Side-chain replacements in a nanobody against acyl carrier protein

Our target is a bacterial acyl carrier protein, with this sequence: MNNLEKLKKAFSESLAIPLEQVTDNLTYNTIPEWDSTAHMILIAELENQFNVMLDTDDIIDMSSVAKAKDILANYEIEFDA

Our starting nanobody, numbered sequentially and not by an antibody scheme, is this: EVQLVESGGGVVQPGGSLRLSCAASGFTGSILYMYWYRQAAGIERELIASIKFTGSTRYVDSVKGRFTISRDNSENTMYLQMNSLRAEDTGLYYCAAIFEEGDELPAYWGQGTLVTVSS

Modelled complex:
């Protein structure tokens, strides 16, 4: 499974939404499924899938799927199509 | 006013142990993640351990197997058990936490507790 597939699966499973709803502009707290509790589940799943420990600021700043890609790139996780 | 207060720092010989505490107060909502950071002189503050509200923990390699993070959800207190201490563990140890406050996830920091490992 490539990094993009891992990312989308983590979002889909953590937020309990279909894979096709996981688009770059999907944003925290703009759908009821991505609330604060779901966010922390998502962060734990991303840390597990990519074997990273996200800094406090990165967790707070991860407000969209696009932001998640940008943040994880700083941890050397690449999302080439 | 949200406060995080660290305690338990001190001077210890190499190979010794210390137990740090971080007590949280003055908040509404829930504490979702708690962290220990440390800062040695001349070095940027580094994240060393995290614990989630689920109890899940992560550590950087330099402390893995020697340090144990834990939390007491009923007391809103986090602990760092530090064993087999080395000179390079000397530094100021900070706790940090991410809280749930309505739709926001604010973070707060303590003022730090000093750990000195010297012979």
């Amino acid at each position: 499974m490539n990094n993009l597939e891992k990312l989308k699966k983590a979002f889909s499973e953590s937020l309990a939404i279909p894979l096709e709803q996981v688009t770059d502009n999907l944003t925290y707290n703009t759908i009821p499924e991505w609330d604060s509790t779901a966010h922390m589940i998502l962060i734990a799943e991303l840390e597990n899938q990519f074997n990273v420990m996200l800094d406090t600021d990165d967790i707070i700043d991860m407000s969209s799927v696009a932001k998640a890609k940008d943040i994880l790139a700083n941890y050397e996780i690449e999302f080439d199509a | 006013e949200v406060q995080l207060v660290e305690s338990g720092g001190g001077v210890v010989q190499p190979g010794g142990s210390l137990r740090l505490s971080c007590a949280a107060s003055g908040f509404t909502g829930s504490i979702l993640y708690m962290y220990w950071y440390r800062q040695a002189a001349g070095i940027e503050r580094e994240l060393i351990a995290s614990i989630k509200f689920t109890g899940s923990t992560r550590y950087v390699d330099s402390v893995k197997g020697r340090f144990t993070i834990s939390r007491d959800n009923s007391e809103n207190t986090m602990y760092l058990q530090m064993n087999s201490l080395r000179a390079e563990d000397t530094g100021l140890y900070y706790c940090a936490a991410i809280f749930e406050e309505g739709d926001e996830l604010p973070a707060y920091w303590g003022q730090g507790t000093l750990v000195t490992v010297s012979s």

Every structure we discuss, and every gain, loss or neutral effect, is a computational estimate rather than a measurement.

We begin with A107L, which, when introduced into this binder, improves predicted binding to the target. Ala107, in the binder's CDR3 loop, only grazes target Thr56 and Ile60, whereas leucine packs against both. The likely reason for the gain is reach: a longer hydrophobic side chain covers helical surface that a methyl group leaves open. We carry A107L forward into the baseline, the best design so far, against which each new variant is built and judged.

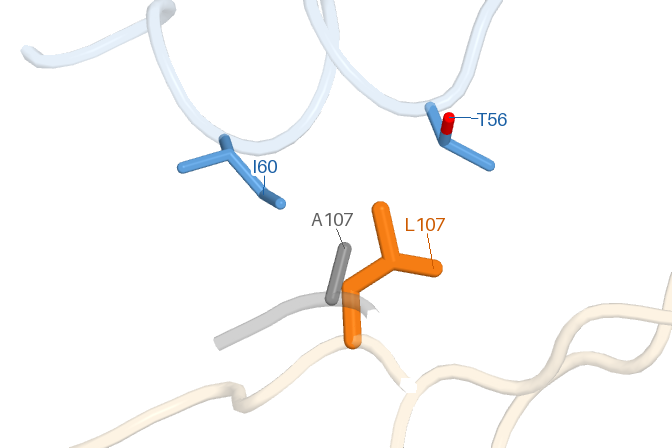
A107L beside target Thr56 and Ile60, with the old side chain in gray, the new one in orange and the target's residues in blue. Throughout, dashed lines are the polar contacts of just the one model drawn; the text goes by what most predictions agree on, which may be fewer bonds.

Against the target, R58S/D103L makes for a worse binder in the prediction. Arg58, in CDR2, lies against target Glu47 and Met53 and hydrogen bonds to Asn48, Asn51 and the backbone of Val52. Serine keeps only the Met53 contact. In CDR3, exchanging Asp103 for leucine loses a backbone hydrogen bond to target Tyr28. Both sites give up polar contacts, so we cannot divide the blame.

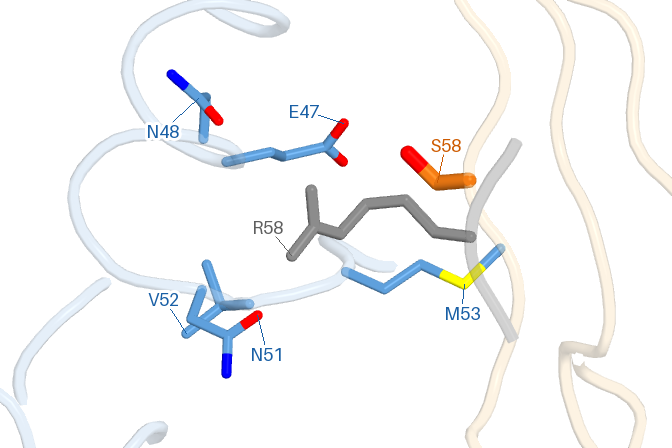
R58S with target Glu47, Asn48, Asn51, Val52 and Met53.

With K52L/E100D on the binder, predicted affinity roughly matches the baseline. Lys52, in CDR2, forms a salt bridge with target Glu47 and rests on Ala44; leucine trades these for packing against Met40. In CDR3, Glu100 hydrogen bonds to target Ser36 and Thr37, and the shorter aspartate holds only Ser36. With no net gain, neither replacement is kept here.

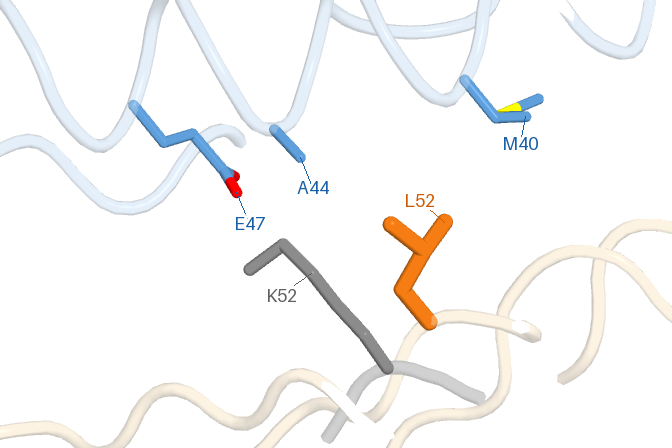
K52L with target Met40, Ala44 and Glu47.

Next comes K52L alone, and computed affinity for the target is maintained. Again the salt bridge gives way to contact with target Met40, and again binder Tyr33 picks up a hydrogen bond to target Glu47. These new contacts may offset the lost charge pair. Comparing the two variants also suggests that E100D does little in this setting. The baseline retains Lys52.

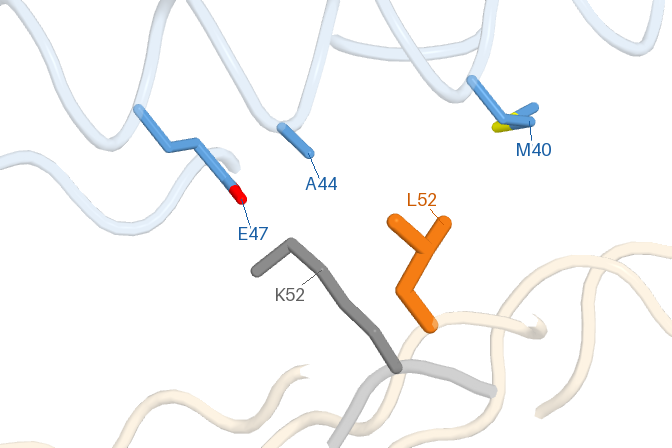
The replacement K52L near target Met40, Ala44 and Glu47.

When introduced into this binder, R58Q has essentially no effect on predicted binding. Glutamine loses arginine's hydrogen bonds to target Asn48 and Asn51, but still lies along Glu47 and Met53 and still bonds to the Val52 backbone. We can infer that a positive charge is dispensable here, provided the side chain is long enough and can donate that hydrogen bond. Arginine stays.

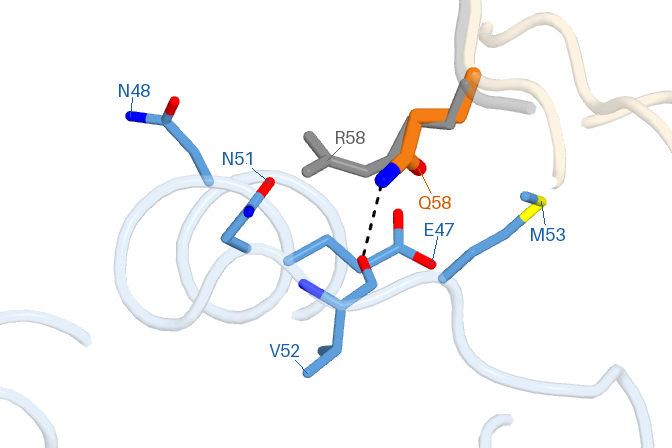
R58Q alongside target Glu47, Asn48, Asn51, Val52 and Met53.

Against the target, Y59K makes for a binder of about the same modelled strength. Tyr59 follows Arg58 in CDR2, yet it only brushes target Met53, and lysine does likewise. Exchanging an aromatic ring for a charged chain probably matters little because this position sits at the margin of the interface.

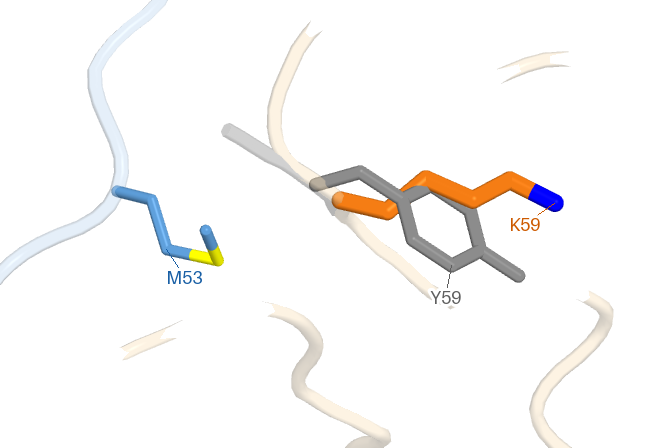
Y59K and target Met53.

With L105H on the binder, predicted affinity falls below the baseline. Leu105, in CDR3, nestles against target Ser36, His39 and Met40. Histidine contacts target Tyr28 and Ser36, even hydrogen bonding to the serine, but lets go of His39 and Met40. Nearby, binder Ile98 also loses contact with target Met40. A new hydrogen bond apparently does not repay the nonpolar packing lost along this helix, so we keep leucine.

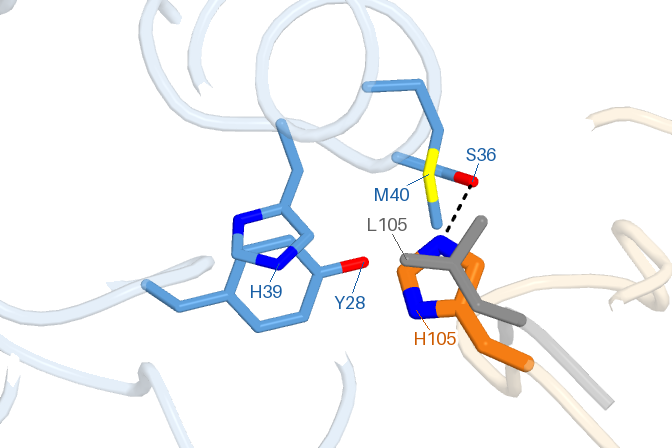
L105H among target Tyr28, Ser36, His39 and Met40.

We turn to R58T, and expected affinity for the target worsens. The variant cannot be placed reliably on the target, so we have no new contacts to read. We do know that arginine reaches the backbone of target Val52, as does the tolerated glutamine. Threonine is polar too, but plausibly too short to do that job.

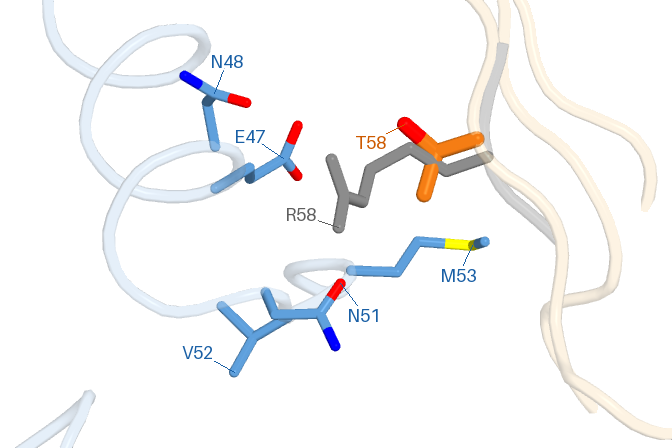
R58T shown with target Glu47, Asn48, Asn51, Val52 and Met53.

When introduced into this binder, E104M leaves predicted binding about where it was. Glu104, in CDR3, makes only glancing contact with target Ser36, and methionine does no more. A hydrophobic side chain presumably earns nothing unless it has a surface to lie against. The baseline is unchanged.

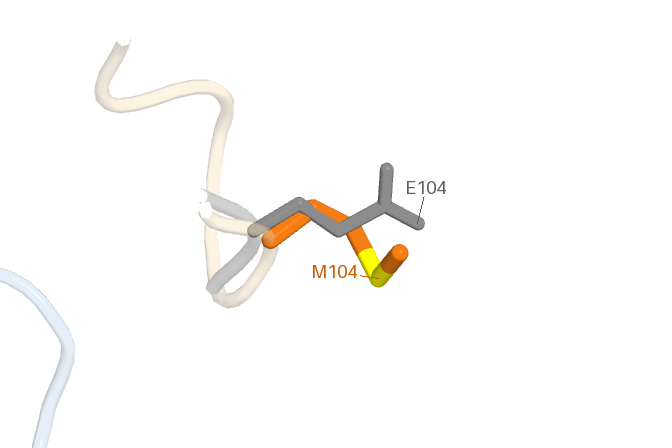
E104M, with no target residue near enough to be drawn.

Against the target, R58V makes for a far worse binder by computation. No trustworthy bound arrangement emerges, so any explanation is tentative. Valine is short, branches close to the backbone and has no side-chain donor. It could not reproduce arginine's hydrogen bonds to target Asn48, Asn51 and Val52.

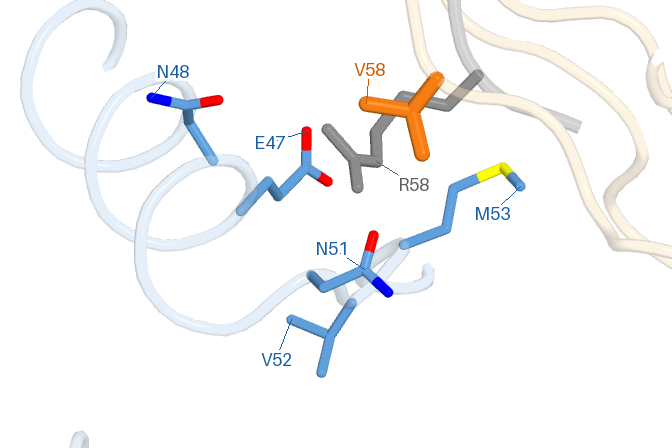
R58V near target Glu47, Asn48, Asn51, Val52 and Met53.

With Y33L on the binder, modelled affinity decreases relative to the baseline. Tyr33, in CDR1, packs against target Met40 and Ile43 and hydrogen bonds to the backbone at Met40 and Ala44. Leucine retains only the Met40 packing, and binder Ile98 loses its own contact with that methionine. Leucine may be a poor bargain, still taking up room beside the helix while offering no polar group. We leave it behind.

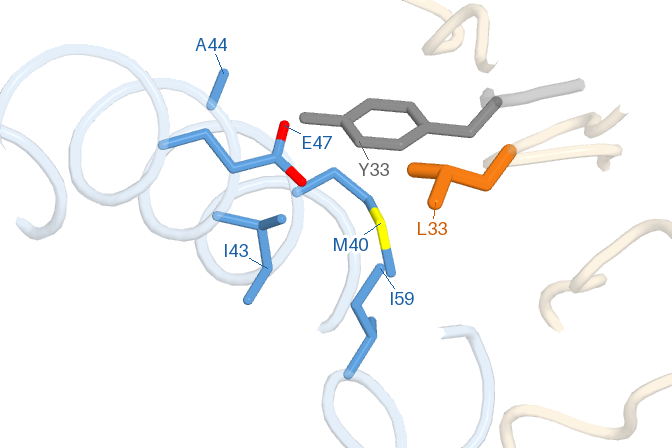
Y33L with target Met40, Ile43, Ala44, Glu47 and Ile59.

Now take Y59L, for which predicted affinity holds steady. Leucine, like tyrosine and lysine at this binder position, hardly engages target Met53. Three quite different side chains give much the same result, which supports the idea that the target asks little of this spot. Tyrosine remains.

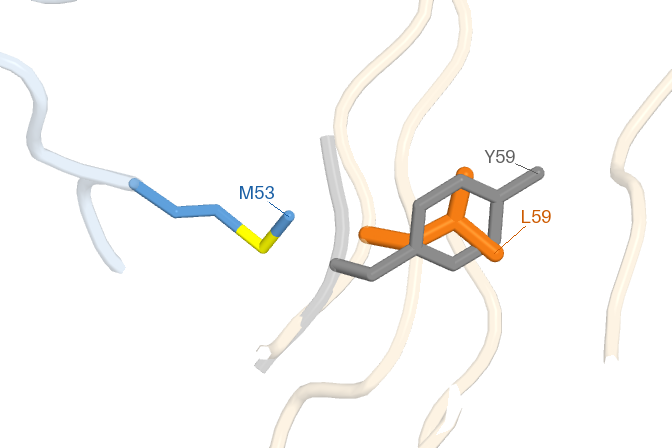
Y59L beside target Met53.

When introduced into this binder, I98V impairs predicted binding to the target. Ile98, in CDR3, touches both Met40 and Ile59 of the target, spanning two helices. Valine is just one carbon smaller, but it holds no consistent contact with either. The replacement looks conservative, yet this hydrophobic patch seems to need the full length of isoleucine, which we retain.

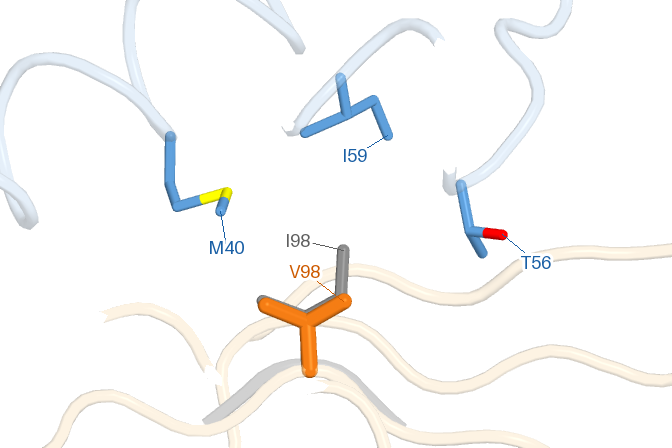
I98V with target Met40, Thr56 and Ile59.

Against the target, Y33S/E100D makes for a far better binder in the prediction. Binder Ser33 gives up tyrosine's packing and its hydrogen bonds to the target backbone, scarcely reaching Met40, while binder Asp100 bonds to target Ser36 but no longer to Thr37. These local losses do not explain the gain. Elsewhere, however, binder Leu32, Tyr35 and Phe53 gain packing against target Ser36, Ile59 and Thr37, respectively. Perhaps a small polar residue at 33 lets its neighbours settle in a way that tyrosine and leucine do not. E100D looked neutral alongside K52L, which points toward Y33S, but we have no variant with serine alone. Both replacements join A107L in the new baseline.

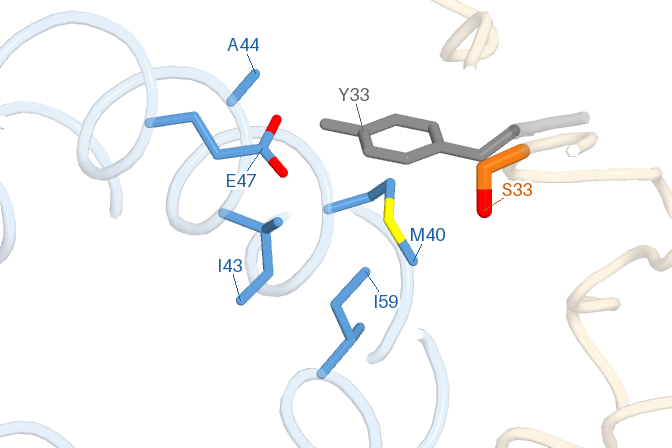
Y33S with target Met40, Ile43, Ala44, Glu47 and Ile59.

With E104R/L107A on the binder, computed affinity drops relative to this new baseline. Neither glutamate nor arginine at binder position 104 has a lasting contact with the target. Returning Leu107 to alanine removes the packing against target Thr56 and Ile60, leaving only a faint touch on Ile60. That reversal is the likelier cause, given what A107L did alone, although arginine may contribute. We keep neither replacement.

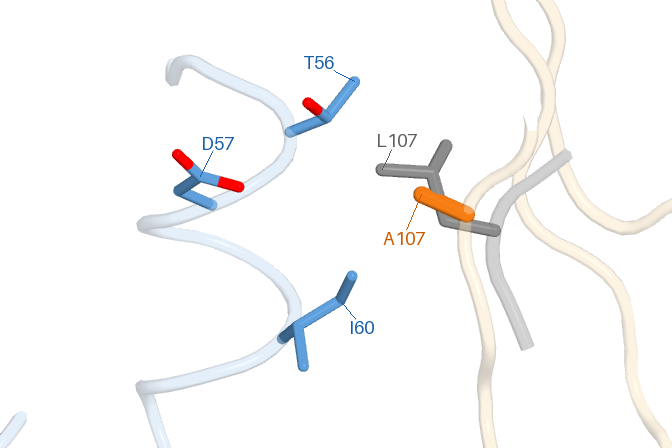
L107A with target Thr56, Asp57 and Ile60.

We move to Y35A/R58Y, and predicted affinity for the target worsens sharply. In the baseline, Tyr35 of CDR1 covers target Thr56 and Ile59, while binder Arg58 hydrogen bonds to target Asn51 and the Val52 backbone. The variant has no dependable bound structure. Alanine would plausibly leave a gap, and a rigid ring may be unable to follow arginine's path, but we cannot separate the two effects.

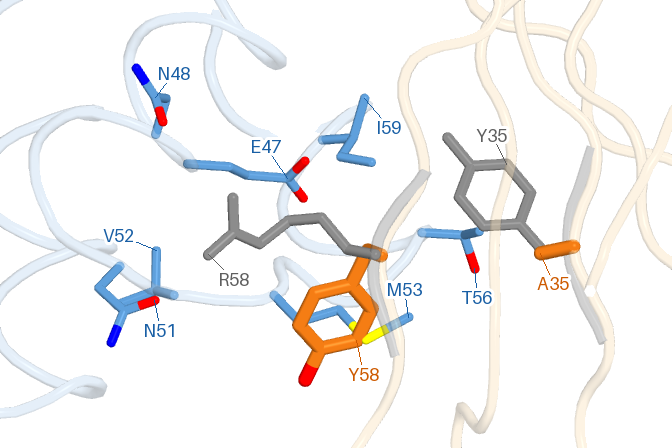
R58Y and Y35A, laid onto the earlier design's pose, with target Glu47, Asn51, Val52, Met53, Thr56 and Ile59.

When introduced into this binder, D103Y has little effect on expected binding. Binder Asp103 hydrogen bonds to target Asn29 and makes a backbone hydrogen bond to Tyr28. Tyrosine preserves the backbone bond and packs against Asn29 instead. This looks like an even trade at that target loop, and aspartate stays.

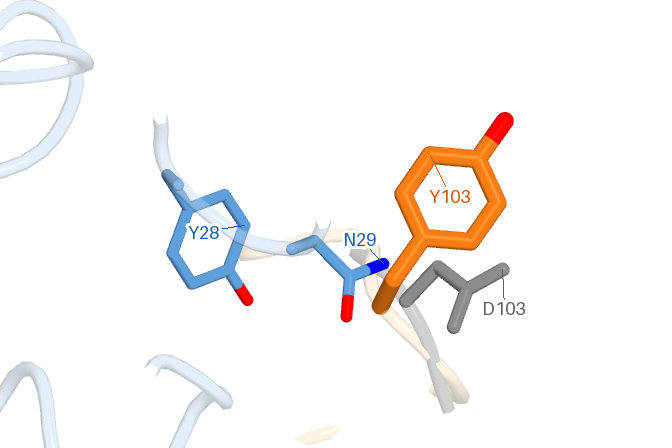
D103Y beside target Tyr28 and Asn29.

Against the target, K52F/D100Y makes for a binder predicted to be weaker. Binder Lys52 now leans on target Ile43 while pairing with Glu47; phenylalanine spreads over Met40, Ile43 and Ala44 but forfeits the salt bridge. Tyrosine at binder position 100 loses the hydrogen bond to target Ser36 and only skims Ser36 and Thr37. Since K52L shed the salt bridge without penalty, suspicion falls on position 100, though that was a different baseline and phenylalanine is bulkier than leucine.

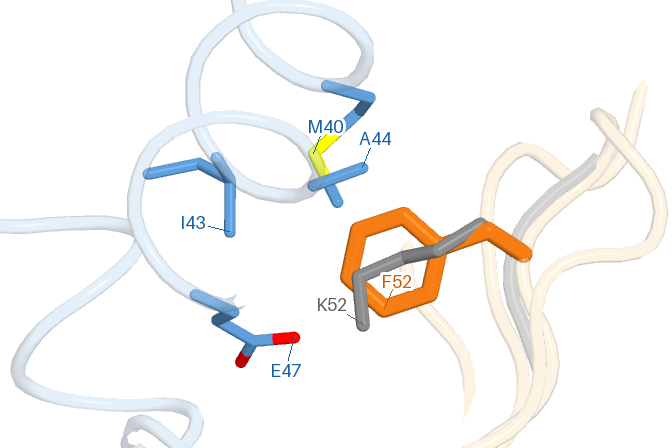
K52F with target Met40, Ile43, Ala44 and Glu47.

With R58F/L105I on the binder, predicted affinity falls far below the baseline. Phenylalanine at 58 keeps contact with target Met53 but loses Glu47 and the hydrogen bonds to Asn51 and Val52. Binder Leu105 contacts target Tyr28, Ser36 and His39 in this baseline, whereas isoleucine, branching closer to the backbone, meets only Ser36. Lost polar contacts and a poorer fit may both contribute, and neither replacement is adopted.

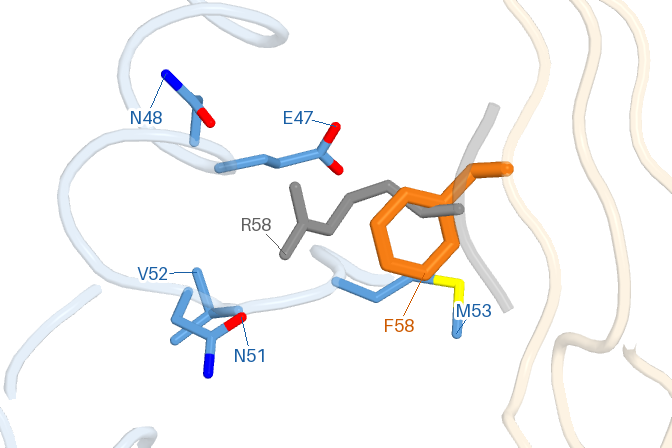
R58F with target Glu47, Asn48, Asn51, Val52 and Met53.

The best design overall carries Y33S/E100D/A107L. It is predicted to bind far better than the starting nanobody, and its interface is modelled with confidence. Here is its sequence: EVQLVESGGGVVQPGGSLRLSCAASGFTGSILSMYWYRQAAGIERELIASIKFTGSTRYVDSVKGRFTISRDNSENTMYLQMNSLRAEDTGLYYCAAIFDEGDELPLYWGQGTLVTVSS

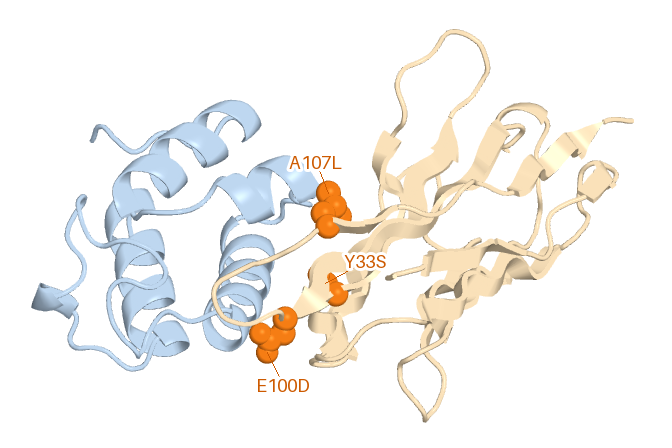
The whole final complex, with the target in pale blue, the binder in pale orange and the side chains that differ from the start as orange spheres.

So what does this target want from a binder? The predictions favor hydrophobic side chains long enough to reach its helices. Binder Leu107 and Ile98 cover the patch around target Thr56, Ile59 and Ile60, with Ile98 extending to Met40, and binder Leu105 fits against target Tyr28, Ser36 and His39. Around them, binder Leu32 and Phe53 meet target Met40, binder Tyr35 lies on target Thr56 and Ile59, and framework Tyr37 hydrogen bonds to target Asp55 and Thr56, although no variant tests these supporting positions singly.

Among the polar contacts, the predictions favor a long, flexible donor at binder position 58, arginine or glutamine, that can reach the backbone of target Val52. They also favor a small serine at binder position 33, paired with an aspartate at 100 that bonds to target Ser36. Binder positions 59 and 104 appear permissive, while 52 accepts leucine and 103 accepts tyrosine. What the predictions advise against is a short or aromatic residue at 58, leucine at 33, histidine at 105, and trimming the side chains at 98 or 107.